Designing a nanobody against a cupin domain protein from Thermoprotei

The starting design was a nanobody of 114 residues, modelled against a patch of loops and strands on a cupin domain-containing protein from Thermoprotei. All structures and binding effects described here were computed rather than measured.

Target sequence: MSRKEVRVVKVNDVDAVIPLMCDVKGFKVKRLITKGRENSDKLMLGVCFVEPRAKGYRWSFTDKDEVYYVLRGRLRLKWDGNAVEFSEGDAVYLPAGYSYELENLSDEEAVIVYVLTPPIE

Starting nanobody: QVQLQESGGGLVQAGGSLRLSCAASGSINSDFFMGWYRQAPGKQREFVAISHGKDIFEAGSVKGRFTISRDNAKNTVYLQMNSLEPEDTAVYYCNVKNVDVSYWGQGTQVTVSA

Folding the sequences together gives this model.
Amino acid sequence: MSRKEVRVVKVNDVDAVIPLMCDVKGFKVKRLITKGRENSDKLMLGVCFVEPRAKGYRWSFTDKDEVYYVLRGRLRLKWDGNAVEFSEGDAVYLPAGYSYELENLSDEEAVIVYVLTPPIE
Amino acid sequence: QVQLQESGGGLVQAGGSLRLSCAASGSINSDFFMGWYRQAPGKQREFVAISHGKDIFEAGSVKGRFTISRDNAKNTVYLQMNSLEPEDTAVYYCNVKNVDVSYWGQGTQVTVSA
Repeated sequence: MSRKEVRVVKVNDVDAVIPLMCDVKGFKVKRLITKGRENSDKLMLGVCFVEPRAKGYRWSFTDKDEVYYVLRGRLRLKWDGNAVEFSEGDAVYLPAGYSYELENLSDEEAVIVYVLTPPIE
Repeated sequence: QVQLQESGGGLVQAGGSLRLSCAASGSINSDFFMGWYRQAPGKQREFVAISHGKDIFEAGSVKGRFTISRDNAKNTVYLQMNSLEPEDTAVYYCNVKNVDVSYWGQGTQVTVSA
């Protein structure tokens, strides 16, 4: 097999799907850079779409870090009794080991770029 | 093909506990997601919890009351349900899936009486 290549993935060429790890109402993702399709073995990147006021998405990774970048909206992240709010233009670092919960605080769809390392799939 | 054997449902009084089990047989590996959904009468099916490897994902509505766990040697996923309330009454479905396929159990009834 030859070396990895530069790939461009256009967001409009990827279908929005229900996340494999969580099928909570109001959350959909487009997986743009993946291990399986793009042969990305160190990171994964996608876009998450969160319906107005959607909440209840919870997860925990033992060894995967995440970064969010907010394209649109205002959201709340909770973990271990803590809470932070963040909005358009903010970046959020989510270290492995905590149990997180995400909520869209606004009456409009929120849009987040997420990066996950190492990738799930 | 994958076959799912669910157990552990039943009738319990409010405040009680139940433990659901779902054993998977057939061609599955550690990359499969295993978890639980539920459907109450007159409502849409909703996500409860799912696991992959050591990682867990759970709905906020069951936070702190339900715990998902997995025994990879037995290909079995468990849902420990504590502090049960009448609104937890539903048919609980085991789900085993990856990016290509999704398998569903037949469901097990959980009824929580006041």

Residues are numbered sequentially along each chain, not by an antibody scheme. All three of the binder's variable loops, the CDRs, reached the target. Phe33 in CDR1 lay against the target's hydrophobic Leu20, Met21 and Ile120. In CDR2, Ile50 met target Met21, Phe57 met target Met21 and Trp59, and Asp55 rested on target Phe61 while hydrogen bonding to the backbone of Thr62. In CDR3, Lys97 and Val99 touched target Leu20, with Val99 also reaching Glu121. The binder's framework added Tyr37 and Phe47, both against target Asp23.

Each variant was built on the best design so far, called the working design, and compared with it.

Adding Phe33Ile and Glu58Asp to the binder was predicted to weaken binding. The variant could not be placed reliably on the target, so its contacts were unknown. Isoleucine is hydrophobic but lacks the broad ring that had covered target Leu20, Met21 and Ile120. That loss was the likelier cause, since Glu58 in CDR2 had made no lasting contact, but the pairing left the question open.

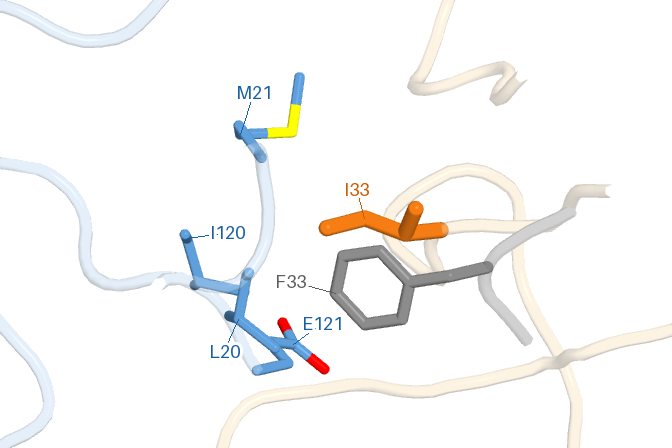
Phe33Ile beside target Leu20, Met21, Ile120 and Glu121, with the old side chain in gray, the new one in orange and target residues in blue. Throughout, dashed lines are the polar contacts of just the one model drawn; the text counts only contacts that most of the models share.

For Phe33Trp with Asn98Leu, the prediction came down to poorer binding. No dependable bound arrangement emerged. Tryptophan kept an aromatic ring but may have been too bulky for the space phenylalanine had filled. Asn98 in CDR3 had only grazed target Leu20, though replacing it could also have disturbed the loop.

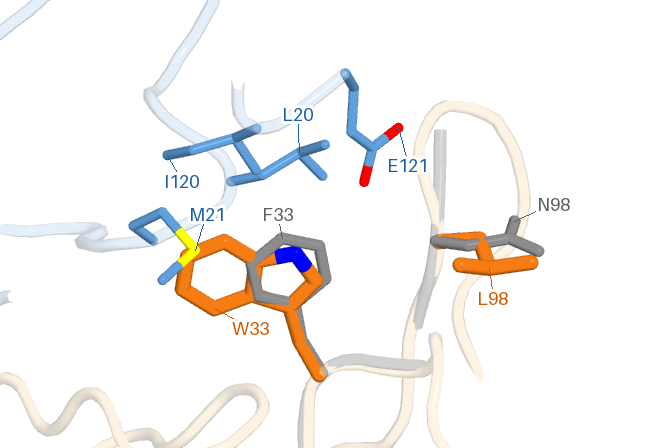
Phe33Trp and Asn98Leu, laid onto the earlier design's pose, with target Leu20, Met21, Ile120 and Glu121.

The variant carrying Phe33Ile and Asp55Lys was expected to bind less strongly. Its position on the target was uncertain. Besides removing the CDR1 ring, it reversed the charge of the binder residue that had met target Phe61 and Thr62. A lysine there might be repelled by the target's nearby Lys64, but either swap could have been responsible.

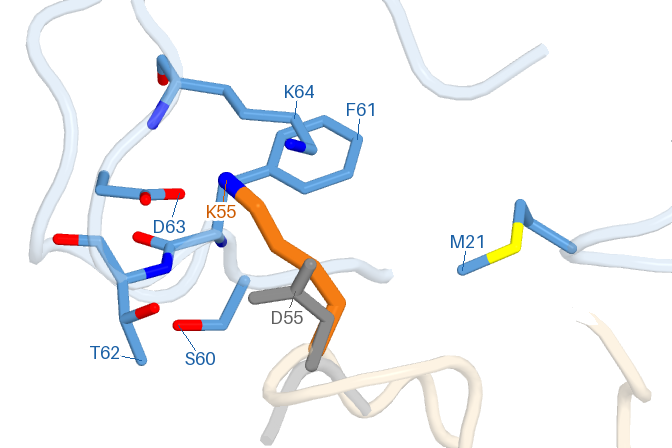
Asp55Lys, laid onto the earlier design's pose, with target Met21 and the stretch from Ser60 to Lys64.

Predicted binding with Asp55Phe alone worsened. Again there was no trustworthy placement. A phenylalanine side chain cannot reproduce aspartate's hydrogen bond to the backbone of target Thr62, and its ring may have been too large to fit beside Phe61.

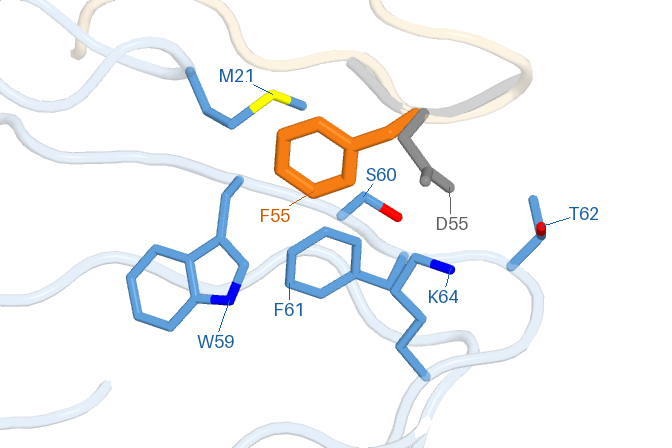
Asp55Phe, superimposed on the earlier design's pose, near target Trp59, Ser60, Phe61, Thr62 and Lys64.

The expected effect of Asp55Val on affinity was about neutral. Valine gave up the contacts with target Phe61 and Thr62 and leaned on Ser60, while binder Tyr37 left target Asp23. In exchange, binder Asp31 hydrogen bonded to the backbone of target Glu121, and binder His52 and Val99 reached target Phe61 and Ile120, respectively. Gains and losses seemed to cancel, and the starting sequence remained the working design.

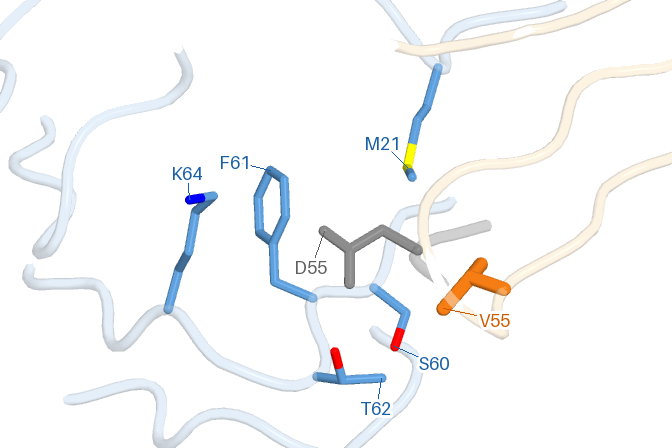
Asp55Val with target Met21, Ser60, Phe61, Thr62 and Lys64.

Introducing Phe33Leu was predicted to loosen binding. The variant had no reliable bound position, but as a single swap it isolated the role of binder residue 33. Leucine is as greasy as phenylalanine, so the target's Leu20, Met21 and Ile120 appeared to need the size or flatness of a ring as well.

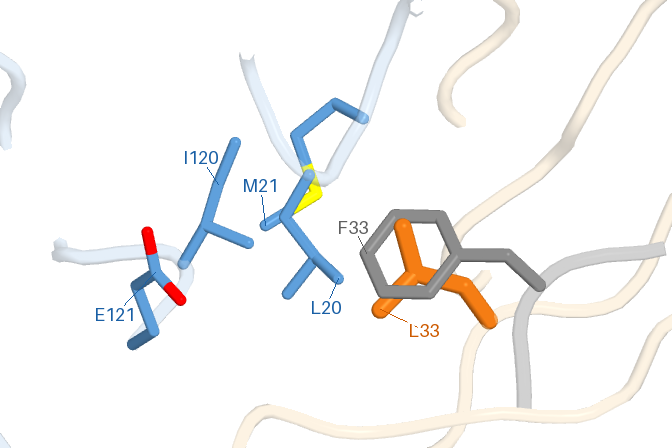
Phe33Leu with target Leu20, Met21, Ile120 and Glu121.

For Lys54Gly with Glu58Asp, the upshot was better predicted binding. Asp58 formed a salt bridge, a pairing of opposite charges, with target Arg58, which the longer glutamate had not engaged. Gly54, also in CDR2, merely brushed target Thr62, as lysine had. Nearby, binder Asp55 gained a salt bridge to target Lys64, and binder His52 settled against target Ile120. Glycine may have let the loop turn more easily, or relieved repulsion from Lys64, though the credit could not be divided. Both swaps entered the working design.

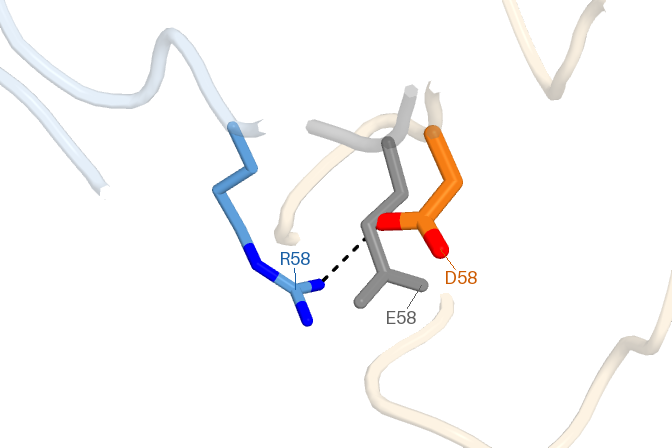
Glu58Asp with target Arg58.

The Ile56Asn and Ala59Gln variant was predicted to bind less tightly. It could not be positioned with confidence. Binder Ile56 had shared a backbone hydrogen bond with target Ser60, and binder Ala59 had scarcely reached target Arg58. Asparagine favors an extended strand less than isoleucine does and may have unsettled that pairing, although the glutamine could also have contributed. Neither swap was kept.

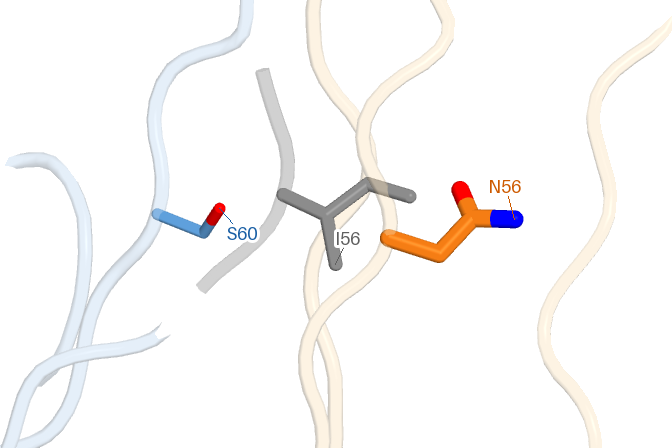
Ile56Asn with target Ser60.

Modelled binding with Phe33Val and Phe57Ile declined. No convincing complex emerged. Binder Phe33 had covered target Leu20, Met21 and Ile120, while binder Phe57 had lain against target Met21, Trp59 and Phe61. Replacing both rings with smaller branched side chains probably left Met21 poorly enclosed, and the pair was dropped.

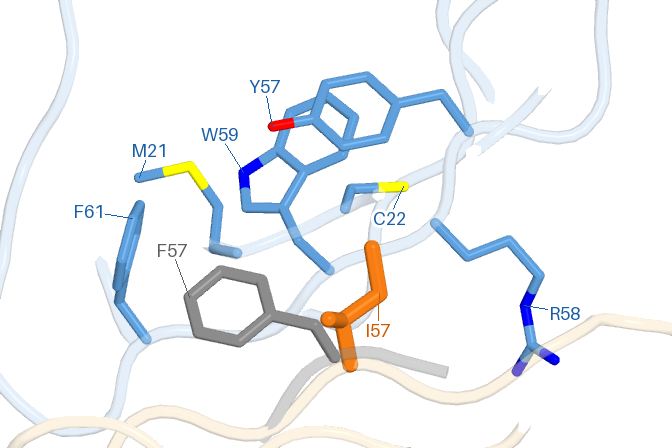
Phe57Ile, laid onto the earlier design's pose, among target Met21, Cys22, Tyr57, Arg58, Trp59 and Phe61.

The computed effect of Gly54Leu on affinity was detrimental. Leucine only skimmed target Thr62, just as glycine had, so the contacts did not explain the result. Glycine can adopt backbone angles that strain other residues, and this part of CDR2 may have benefited from that freedom. Gly54 stayed.

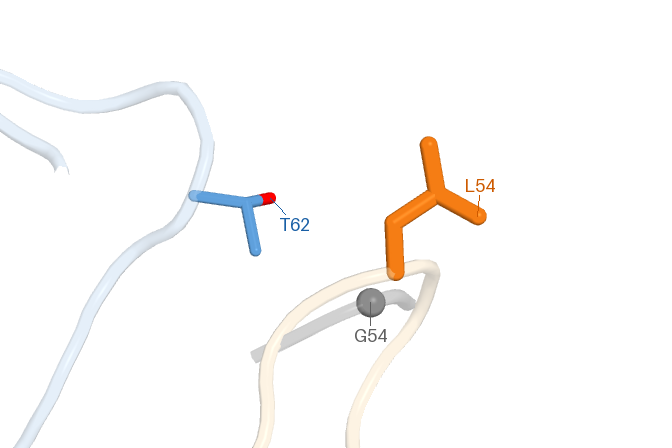
Gly54Leu with target Thr62.

Adding Phe33Tyr to the binder was predicted to tighten binding. The ring still covered target Leu20, Met21 and Ile120, and the side chain now also touched Glu121 and hydrogen bonded to it. Tyrosine seemed to suit a hydrophobic patch with an acid at its rim, because it preserved phenylalanine's shape while adding a hydroxyl at the tip. The swap joined the working design.

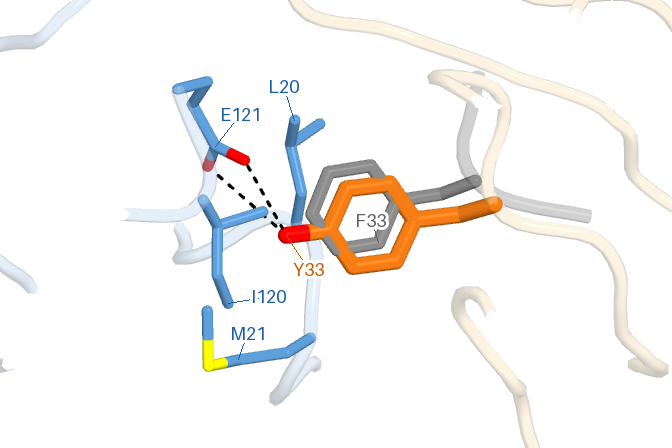
Phe33Tyr with target Leu20, Met21, Ile120 and Glu121.

For Ile56Thr with Ala59Tyr, the verdict was stronger predicted binding. Threonine, branched near the backbone like isoleucine, kept the main-chain hydrogen bond to target Ser60. Where alanine had hardly touched target Gly56, tyrosine spread across target Val24, Gly56 and Tyr57, and binder Phe57 also gained contact with that target tyrosine. The added packing was a plausible source of the gain, though neither swap was tested alone. Both were carried forward.

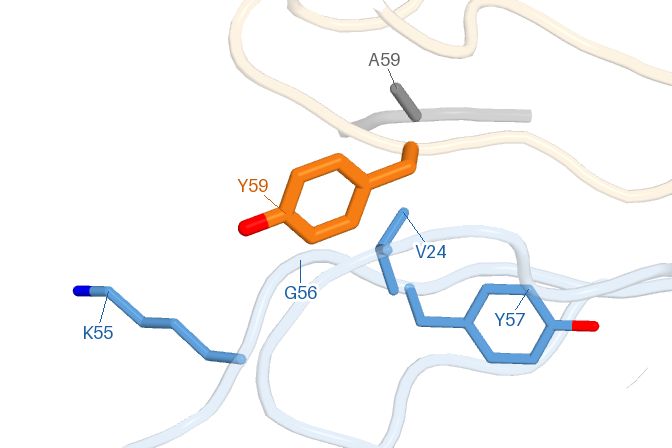
Ala59Tyr with target Val24, Lys55, Gly56 and Tyr57.

The Tyr33Ala and Phe57Val variant was expected to bind far less strongly. Alanine still touched target Leu20 but lost Met21 and the hydrogen bond to Glu121. Valine kept target Met21, Tyr57 and Trp59 and picked up Cys22, but no longer reached Phe61. Elsewhere, binder Tyr59 lost target Tyr57, and binder Lys97 lost a hydrogen bond to the backbone of target Leu20. Shrinking both rings apparently loosened other parts of the interface too, and the variant was discarded.

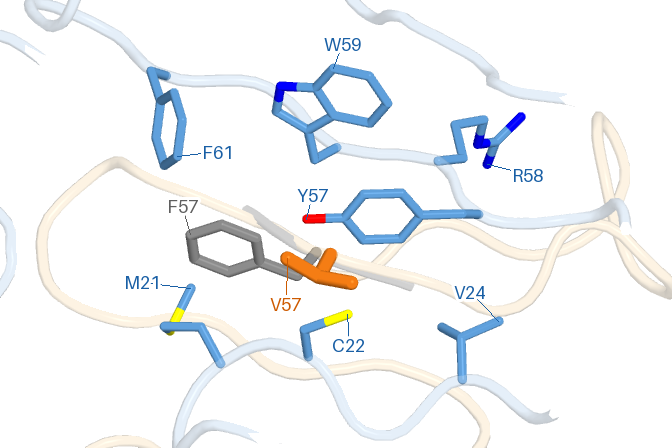
Phe57Val among target Met21, Cys22, Tyr57, Trp59 and Phe61.

Predicted binding with Tyr33Phe and Gly54Gln worsened. Phenylalanine lay on target Leu20, Met21 and Ile120 without the hydrogen bond to Glu121, and glutamine made only glancing contact with target Thr62. Binder Phe57 gained target Ile120, while binder Tyr59 slipped off target Tyr57. The result fitted the earlier preferences for a hydroxyl at binder position 33 and glycine at 54, and both were retained.

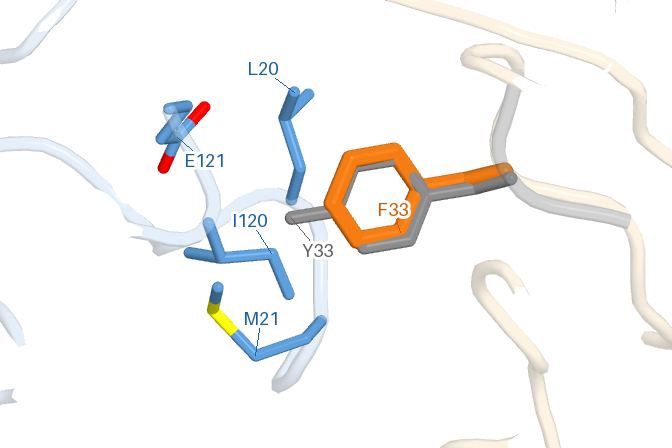
Tyr33Phe with target Leu20, Met21, Ile120 and Glu121.

The expected effect of Tyr59Trp and Lys97Tyr on affinity was severely detrimental. The variant had no credible placement. Tryptophan may have fitted poorly over target Val24, Gly56 and Tyr57, while a rigid tyrosine may have been unable to copy lysine, which both lay along target Leu20 and hydrogen bonded to its backbone. The two effects could not be separated, and neither swap was kept.

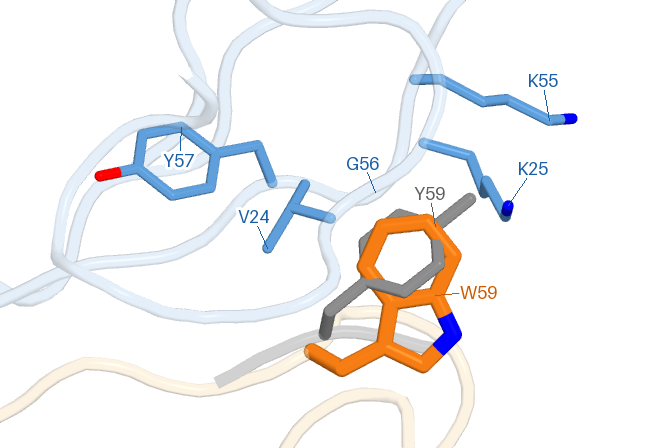
Tyr59Trp with target Val24, Lys25, Lys55, Gly56 and Tyr57.

Introducing Gly54Tyr and Asp55Ser was predicted to make binding much weaker. Binder Asp55 had hydrogen bonded to both the backbone and side chain of target Thr62 and paired with Lys64, but serine kept only the contact with Phe61. Tyrosine did no more than graze Thr62, and binder Phe57 lost target Tyr57. Losing glycine's flexibility together with those polar links may have unseated this end of CDR2. The working design was unchanged.

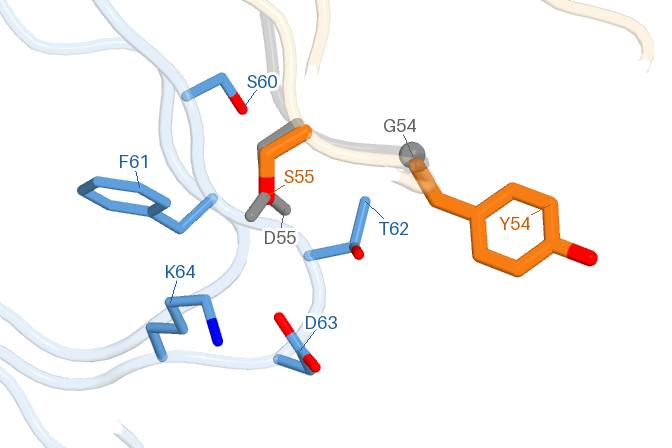
Asp55Ser and Gly54Tyr with the target stretch from Ser60 to Lys64.

For Val101Asp, the prediction amounted to about the same binding. Neither side chain at this CDR3 position made a persistent contact with the target, which probably explained why even a new charge mattered so little. Valine was retained.

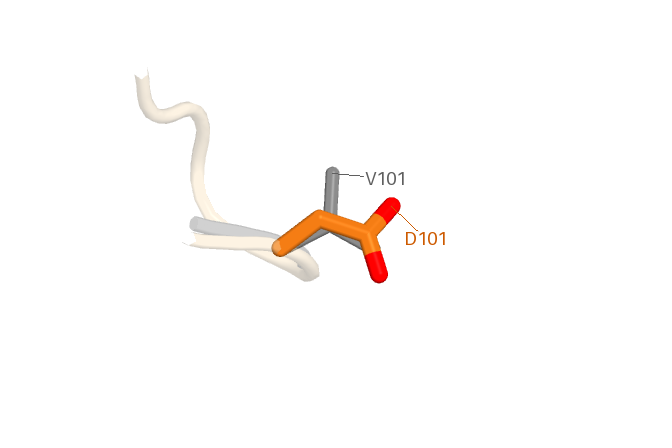
Val101Asp, with no target residue close enough to be drawn.

The variant with Asp55Ser alone was predicted to bind less strongly. Serine kept target Phe61 and the hydrogen bond to the Thr62 backbone, but lost the bond to the Thr62 side chain and the salt bridge to Lys64. Those links apparently outweighed aspartate's unfavorable closeness to target Asp63. Valine had been tolerated here earlier, perhaps because the salt bridge had not yet formed. The loss was milder than with Gly54Tyr included, suggesting that the tyrosine had carried its own cost. Asp55 stayed.

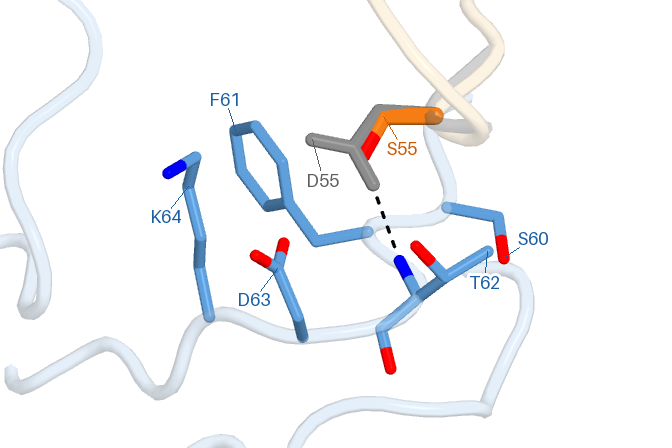
Asp55Ser with target Ser60, Phe61, Thr62, Asp63 and Lys64.

The best design overall carried Phe33Tyr, Lys54Gly, Ile56Thr, Glu58Asp and Ala59Tyr. It was predicted to bind far better than the start, and its interface was modelled with moderate confidence.

Final nanobody: QVQLQESGGGLVQAGGSLRLSCAASGSINSDFYMGWYRQAPGKQREFVAISHGGDTFDYGSVKGRFTISRDNAKNTVYLQMNSLEPEDTAVYYCNVKNVDVSYWGQGTQVTVSA

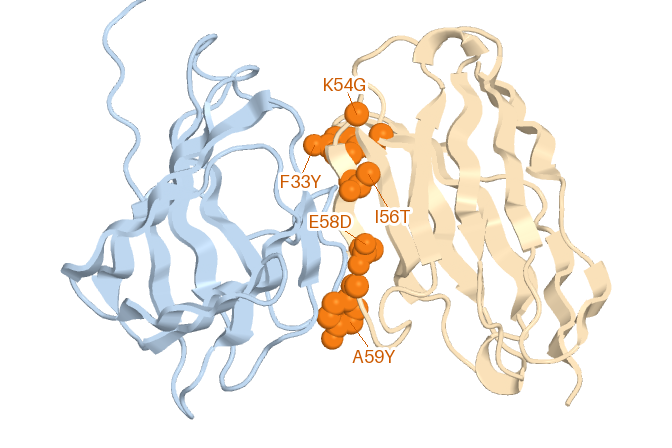
The whole final complex, with the target in pale blue, the binder in pale orange and the side chains that differ from the start as orange spheres.

Taken together, the predictions favored a binder that surrounded the target's Leu20 and Met21 with well-fitted rings. Tyrosine did best at binder position 33, where it also reached target Glu121, and phenylalanine at 57 spanned target Met21, Tyr57, Trp59 and Phe61. Binder Ile50 and Lys97 supported this patch, while framework Tyr37 and Phe47 held target Asp23.

They also favored a CDR2 that ran alongside the target's strand, with binder Thr56 and Asp58 making backbone hydrogen bonds to target Ser60 and Arg58. The preferred form of that loop had glycine at 54, aspartates at 55 and 58 facing target Lys64 and Arg58, and tyrosine at 59 over target Val24, Gly56 and Tyr57, although the evidence at binder positions 56 to 59 came only from paired swaps. The clearest things to avoid in the binder were removing the ring at 33, placing a large side chain at 54 and giving up the charge at 55 once it had a partner. Less certainly, the predictions also disfavored tryptophan at 33 or 59, a smaller side chain at 57 and tyrosine in place of Lys97.